Nanobody mutations at the interface with endoribonuclease YbeY

The target was endoribonuclease YbeY: MKLNLSLQQAFKSPDLALKRAHIKKAIETTLDHVEVKTDSEIGIACVDHEQSHRLNLEYRGKDKSTNVLSFPSDIPEEVLPLLDARPLGDLVICIPVVLDEAIEQHKTAQAHFMHMLVHGTLHLLGYDHETSDEDAEEMEALEIEILAKLGLENPYQEQ

The starting nanobody was: EVQLVESGGGLVQPGGSLTLSCAASGSTVRFFLQAWYRQAPGKKRELVAGILSDGKMVYMDSVKGRFTISRDNAKNSVYLQMNSLRAEDTAVYYCAARPRLFWVSEGGYWGQGTLVTVSS

Structure prediction before any mutation:
Amino acid sequence: MKLNLSLQQAFKSPDLALKRAHIKKAIETTLDHVEVKTDSEIGIACVDHEQSHRLNLEYRGKDKSTNVLSFPSDIPEEVLPLLDARPLGDLVICIPVVLDEAIEQHKTAQAHFMHMLVHGTLHLLGYDHETSDEDAEEMEALEIEILAKLGLENPYQEQ
Amino acid sequence: EVQLVESGGGLVQPGGSLTLSCAASGSTVRFFLQAWYRQAPGKKRELVAGILSDGKMVYMDSVKGRFTISRDNAKNSVYLQMNSLRAEDTAVYYCAARPRLFWVSEGGYWGQGTLVTVSS
């Protein structure tokens, strides 16, 4: 399976060095783990509080910034067979929120960012942690396993 | 801000031809999909034809062989050549353009529409 990544860094922070290879690896590991066989495309936008806030208010009705917003693809069904790679959608990640959360949760900025990539990609694939306890347990178990493959600790384990 | 403006609609007899044009102005956002939709009275809007950034095209079954979509990137324009028009092609035709990144554009841009009437 081949992943086409569109990356836009509308916001950059010296406290988190974002490398395309690391972002691509996190998403590919997620797709491989859940056995996605088709070539895929994903858009990643790294944004500030203002852009996150505007999108969260407009599309979720919440008057605040948030760590990650997932926008599944809305490509007409008739177009999908023509595509070399299936579009999964877009993730919009608010870097300042990720940095603040990493501090609050005693994580490195990179570890928390990688978790947001895995979490958001699972959402684009249709997993949801807010519909039932079984769905939440399934999604969290996948996250733990995928992050372990990336060399990262269980994000749901309390110290 | 991207703005799409359709033109070329009108009244035409069955068997006739029309060329619809869609001119894009504003932001330099690249479009992943540019398409024509139509909506007849009392019906849902439907995809008529689309052209992808790589040039691949899609057509609804009822217009295959009669309609041709084309693009002129130098003029930021997309065209729909409609031949062998039938009464059932009567509709308001909308131009739409979708960029690859949703967050830039709310998932797409739409024109105001141009009316095509096919009548004796």

All structures and changes in binding described here came from computation, not from measurement.

The first candidate carried L101Q in the nanobody's CDR3 (numbering runs sequentially along each chain). Leu101 had only grazed Gln8 and Asp90 of the target. The candidate ranked better and became the best design so far. Gln101 itself just brushed Asp90, while the binder's Lys56 gained contact with target Leu82, and its Phe102 with target Ser73 and Ile75. A polar side chain may have been a better neighbour for the acidic Asp90.

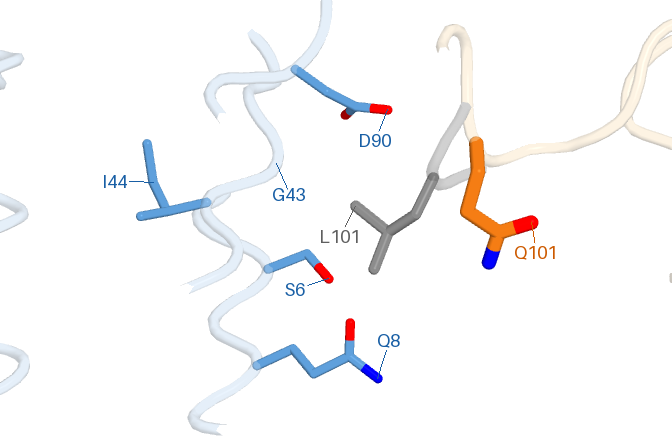
L101Q near target Gln8 and Asp90, with the old side chain in gray, the new one in orange and target residues in blue. In every panel, a dashed line is a polar contact in that particular model; the description keeps to bonds found in a majority of the models.

In CDR1, F32M replaced a phenylalanine that rested against the target's Ile75 and Leu83. Predicted binding was far weaker, and Phe32 stayed. The variant could not be placed reliably on the target, so its contacts were unknown. A flexible methionine may have been unable to cover this hydrophobic patch as a broad, rigid ring did.

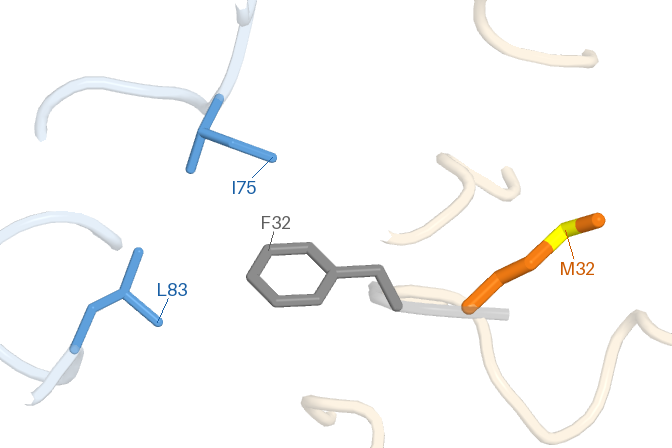
F32M laid onto the earlier design's pose, beside target Ile75 and Leu83.

F102W enlarged a CDR3 ring that touched target Ser73, Ile75, Pro87, Gly89 and Asp90, at a position whose backbone hydrogen-bonded to Asp90. This candidate ranked lower and was dropped. Trp102 kept the backbone bond and lay along Ser73, Asp74 and Ile75, but no longer nestled against Pro87, Gly89 or Asp90. The indole was probably too large for that recess.

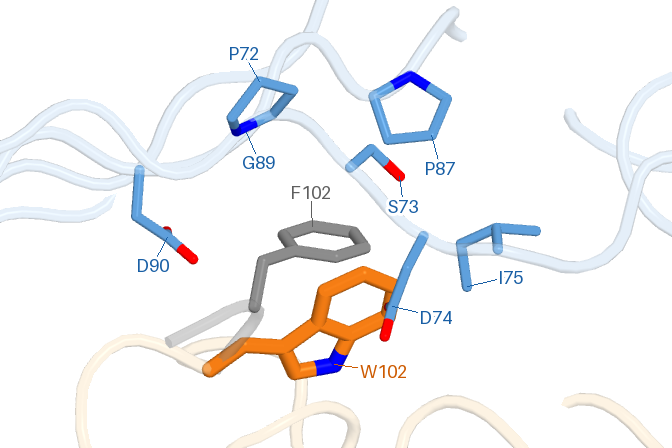
F102W among target Ser73, Asp74, Ile75, Pro87, Gly89 and Asp90.

F102I exchanged the same phenylalanine, lodged between the target's Ser73 and Asp90, for a branched aliphatic residue. The mutation was predicted to boost binding and was carried forward. Ile102 held on to Ser73, Gly89, Asp90 and the backbone bond, and traded Ile75 and Pro87 for Phe71. Elsewhere, binder Glu106 gained a salt bridge to target Arg60. A compact hydrophobic side chain seemed to fit better than a ring.

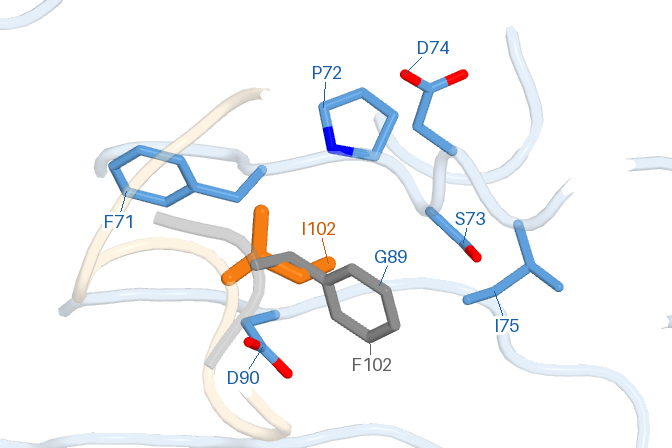
F102I with target Phe71, Ser73, Ile75, Gly89 and Asp90.

Next, I102R put a long, charged side chain where isoleucine met target Phe71, Ser73, Gly89 and Asp90. It ranked worse, so Ile102 remained. Arg102 preserved the backbone bond and still touched Ser73 and Asp90, but lost Phe71 and Gly89. It formed no salt bridge with Asp90, so it apparently gave up hydrophobic contact without compensation.

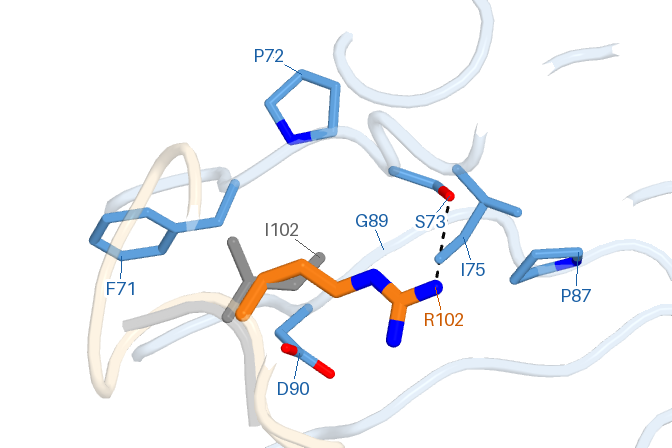
I102R beside target Phe71, Ser73, Gly89 and Asp90.

L33D introduced an acid into CDR1, where Leu33 lay against Pro76 and Val79 of the target. The candidate ranked far lower and was set aside. No trustworthy model of its complex emerged. Burying a carboxylate against nonpolar side chains strips away its water without supplying a partner, which was a plausible cause.

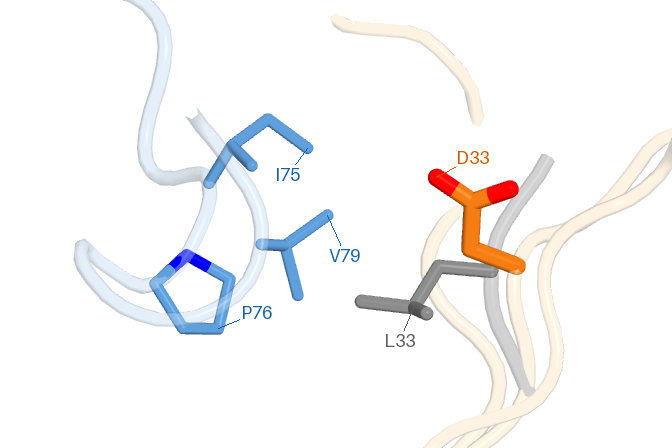
L33D laid onto the earlier design's pose, near target Ile75, Pro76 and Val79.

R98K swapped one positive residue for another in CDR3, where Arg98 made only glancing contact with target Asp74, Ile75 and Pro76. It was predicted to diminish binding greatly, and arginine was retained. Yet Lys98 lay against Asp74 and formed a salt bridge with it, and the backbone of binder Gly107 gained a hydrogen bond to the same residue. These contacts did not explain the loss.

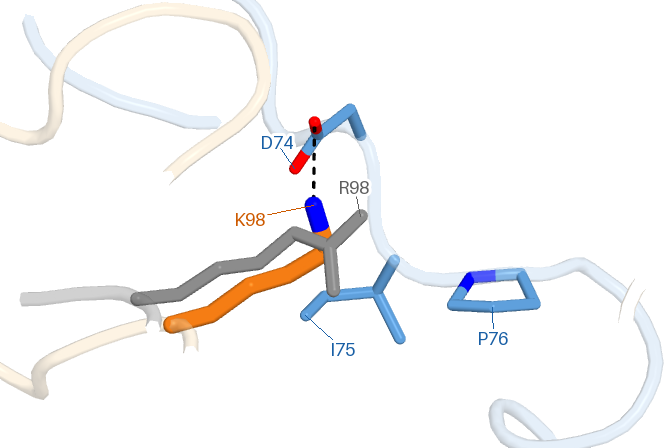
R98K next to target Asp74, Ile75 and Pro76.

Q101R placed a positive charge where glutamine had lightly touched the target's Asp90. Predicted binding was stronger, making this the best design so far. Arg101 formed salt bridges with target Glu41 and Asp90, hydrogen-bonded to the Ile42 backbone and leaned on Gly43 and Asp90. Its neighbours shifted too: binder Ile102 exchanged target Gly89 for Tyr59, while binder Trp103 gained Gly43 and a hydrogen bond to Gln8 but lost Leu55 and Phe71. Pairing with the target's acids was the likeliest source of the gain.

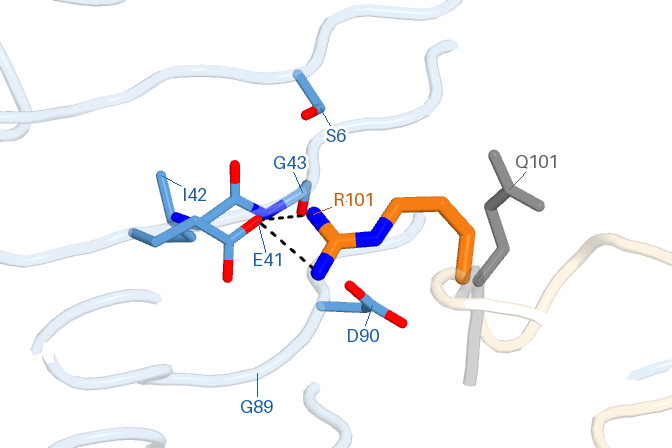
Q101R with target Glu41, Ile42, Gly43 and Asp90.

W103M removed the CDR3 indole that hydrogen-bonded to target Gln8 and spread across Gln8, Gly43, Ile44, Ala45 and Asp90. The candidate ranked far worse and was discarded. Its position on the target was too uncertain to assign contacts. Methionine probably could not replace the broad face that tryptophan presented to these strands, or its hydrogen bond.

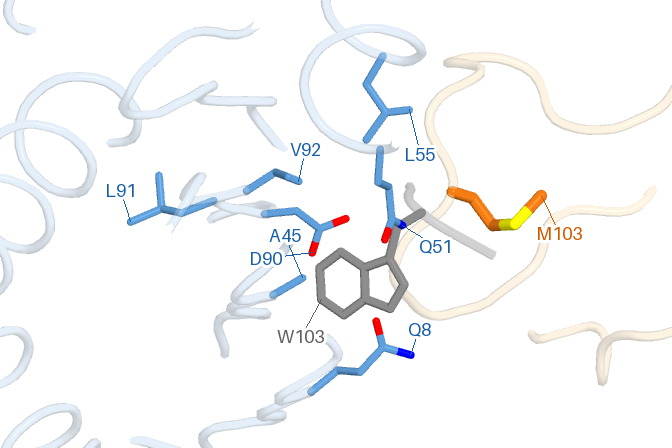
W103M laid onto the earlier design's pose, among target Gln8, Ala45, Leu55, Asp90 and Val92.

W103P replaced that same tryptophan, lying over the target's strands, with proline. Predicted binding was again much weaker, and Trp103 stayed. This variant also lacked a dependable binding geometry. Proline may have distorted the loop, but the loss of the large aromatic surface, shared with methionine, was the simpler explanation.

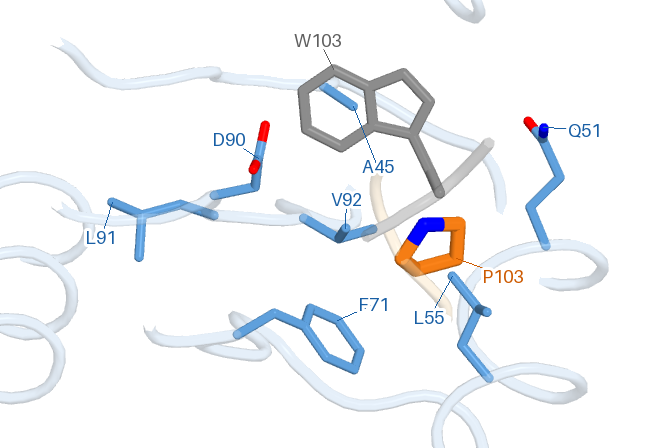
W103P near target Ala45, Leu55, Phe71, Asp90 and Val92.

Further along CDR3, E106L changed a glutamate whose contact at this stage was a backbone hydrogen bond to target Tyr59. The candidate ranked higher and became the best design so far. Leu106 settled against target Leu55, Glu58, Tyr59 and Phe71, although binder Ile102 lost its contact with Tyr59. Leucine likely suited this largely hydrophobic surface, and removing a negative charge near Glu58 may also have helped.

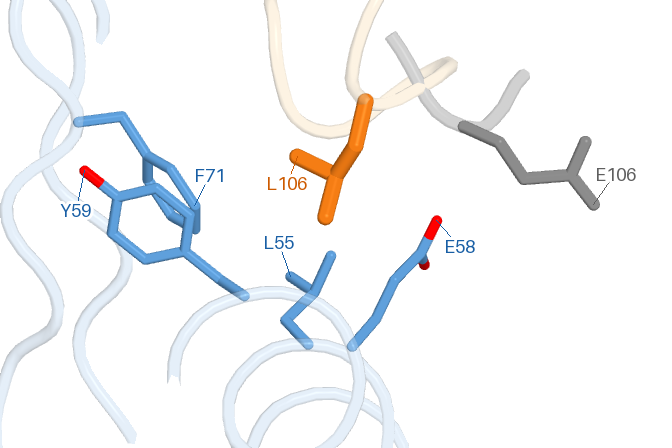
E106L with target Leu55, Glu58, Tyr59 and Phe71.

R101Y substituted an aromatic ring for the arginine that touched target Ser6 and Gly43 and paired with Glu41 and Asp90. The mutation was predicted to diminish binding and was not kept. Tyr101 touched only Ser6. Binder Arg100 gained a hydrogen bond to that serine, and binder Trp103 gained target Phe71 while losing Gly43 and Ile44. The missing salt bridges probably outweighed these additions.

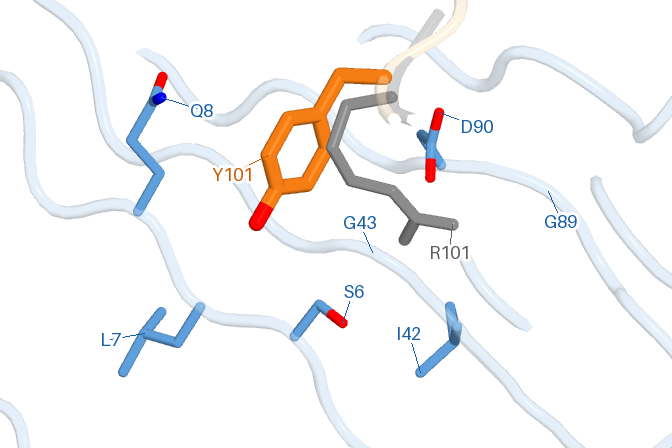
R101Y beside target Ser6, Gln8, Gly43 and Asp90.

L106V shortened the side chain that met target Leu55, Glu58, Tyr59 and Phe71. Predicted binding was essentially unchanged, and the best design so far kept leucine. Val106 reached Tyr59 and Phe71 but not Leu55 or Glu58, suggesting that the aromatic residues were the important partners here.

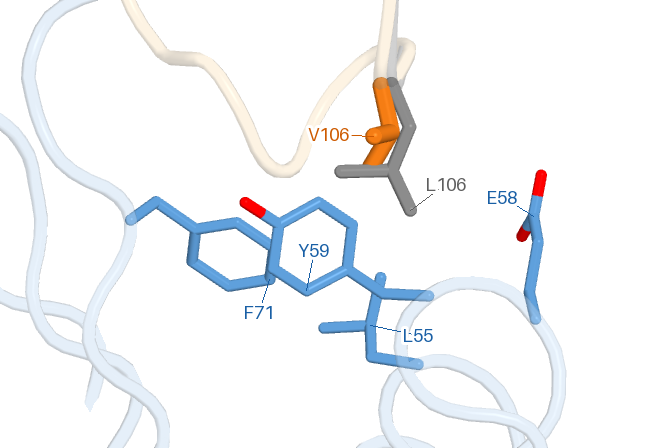
L106V facing target Leu55, Glu58, Tyr59 and Phe71.

In CDR2, V58T introduced a hydroxyl where valine rested against the target's Glu78. The candidate ranked about the same, so Val58 stayed. Thr58 hydrogen-bonded to the backbone of Glu78 and touched Leu82 in the same helix. The new bond may merely have repaid the cost of taking the hydroxyl out of water.

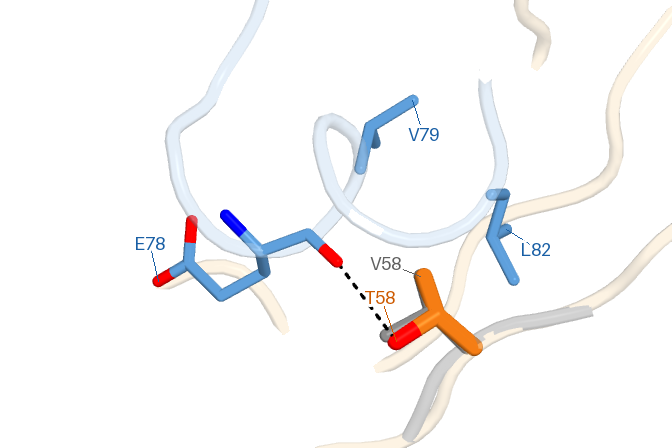
V58T alongside target Glu78, Val79 and Leu82.

R101N put a short, neutral amide in place of the arginine that bridged target Glu41 and Asp90 and contacted Ser6 and Gly43. It ranked lower, leaving Arg101 in place. Asn101 made only a hydrogen bond to Asp90. Together with the leucine, glutamine and tyrosine variants, this suggested that the site rewarded long reach and positive charge beyond polarity alone.

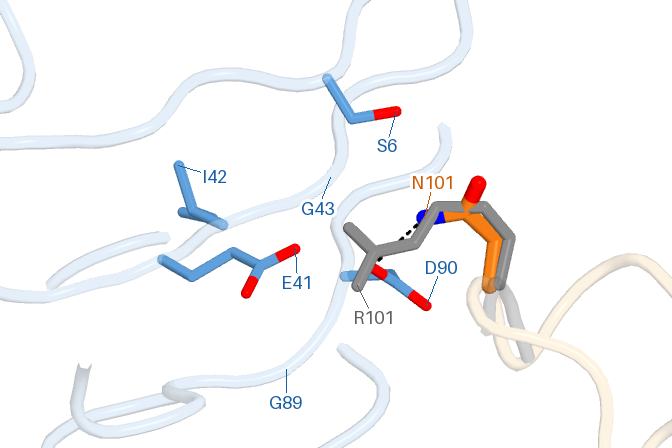
R101N near target Ser6, Glu41, Gly43 and Asp90.

R98P altered an arginine that, in the best design so far, lay against target Asp74 and Ile75, forming a salt bridge with Asp74 and a hydrogen bond to its backbone. Predicted binding was far weaker, and the mutation was rejected. Pro98 scarcely reached Asp74, and binder Trp103 lost contact with target Val92. Since lysine had also fared badly despite its salt bridge, arginine may have supported the loop's shape in a way that charge alone could not.

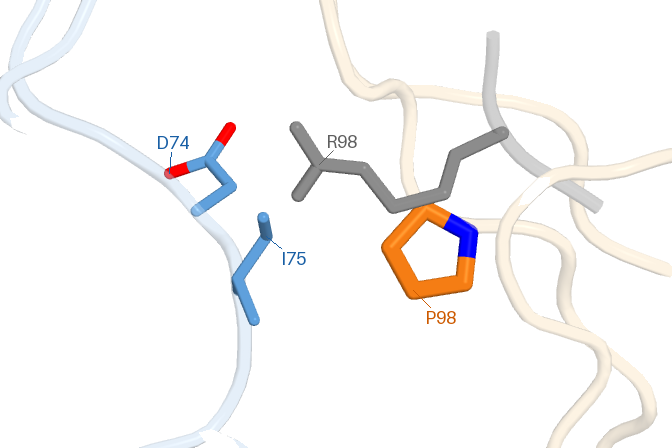
R98P beside target Asp74 and Ile75.

V58L lengthened the CDR2 side chain that touched target Glu78. The ranking hardly moved, and valine was retained. Leu58 reached target Val79 and Leu82 as well as Glu78, but the extra contact brought no evident benefit. As with threonine, the position appeared tolerant of modest changes.

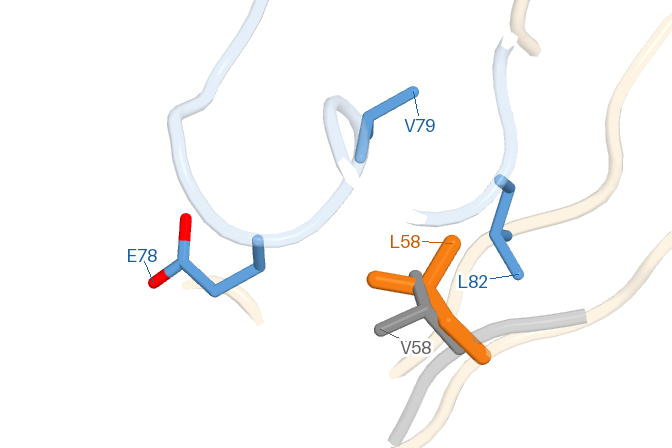
V58L with target Glu78, Val79 and Leu82.

The best design overall carried L101R/F102I/E106L, ranked far better than the start and had a confidently predicted interface. Its sequence was: EVQLVESGGGLVQPGGSLTLSCAASGSTVRFFLQAWYRQAPGKKRELVAGILSDGKMVYMDSVKGRFTISRDNAKNSVYLQMNSLRAEDTAVYYCAARPRRIWVSLGGYWGQGTLVTVSS

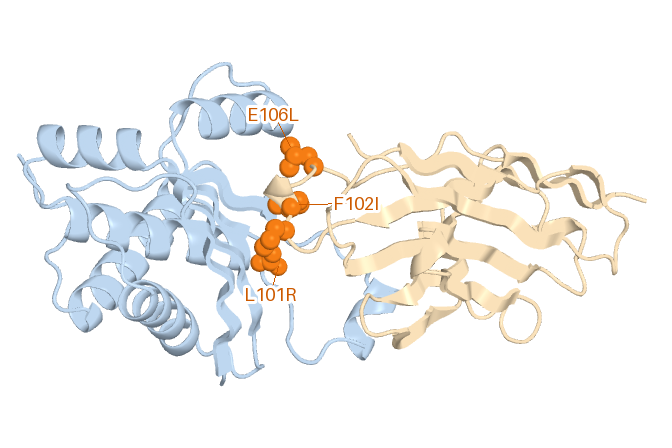
The whole final complex, with the target in pale blue, the binder in pale orange and the side chains of L101R/F102I/E106L as orange spheres.

The predictions favored a binder whose CDR3 matched the mixed acidic and hydrophobic surface of YbeY. At binder position 101 they preferred arginine, which reached target Glu41 and Asp90, over every uncharged residue tried. Position 102 did best with a compact hydrophobic isoleucine against target Phe71, its backbone bonded to Asp90. Position 103 called for tryptophan's broad ring across the target's strands, and position 106 for an aliphatic residue, leucine or valine, against target Tyr59 and Phe71. At position 98, beside target Asp74, they favored arginine so specifically that even lysine was a poor substitute.

Outside CDR3, the predictions favored keeping the binder's Phe32 and Leu33 on the hydrophobic patch formed by target Ile75, Pro76, Val79 and Leu83, whereas binder position 58 accepted valine, threonine or leucine about equally. The binder changes they counted against were removing the rings at 32 or 103, placing an acid at 33, putting tryptophan or arginine at 102, and giving up the arginine at either 98 or 101.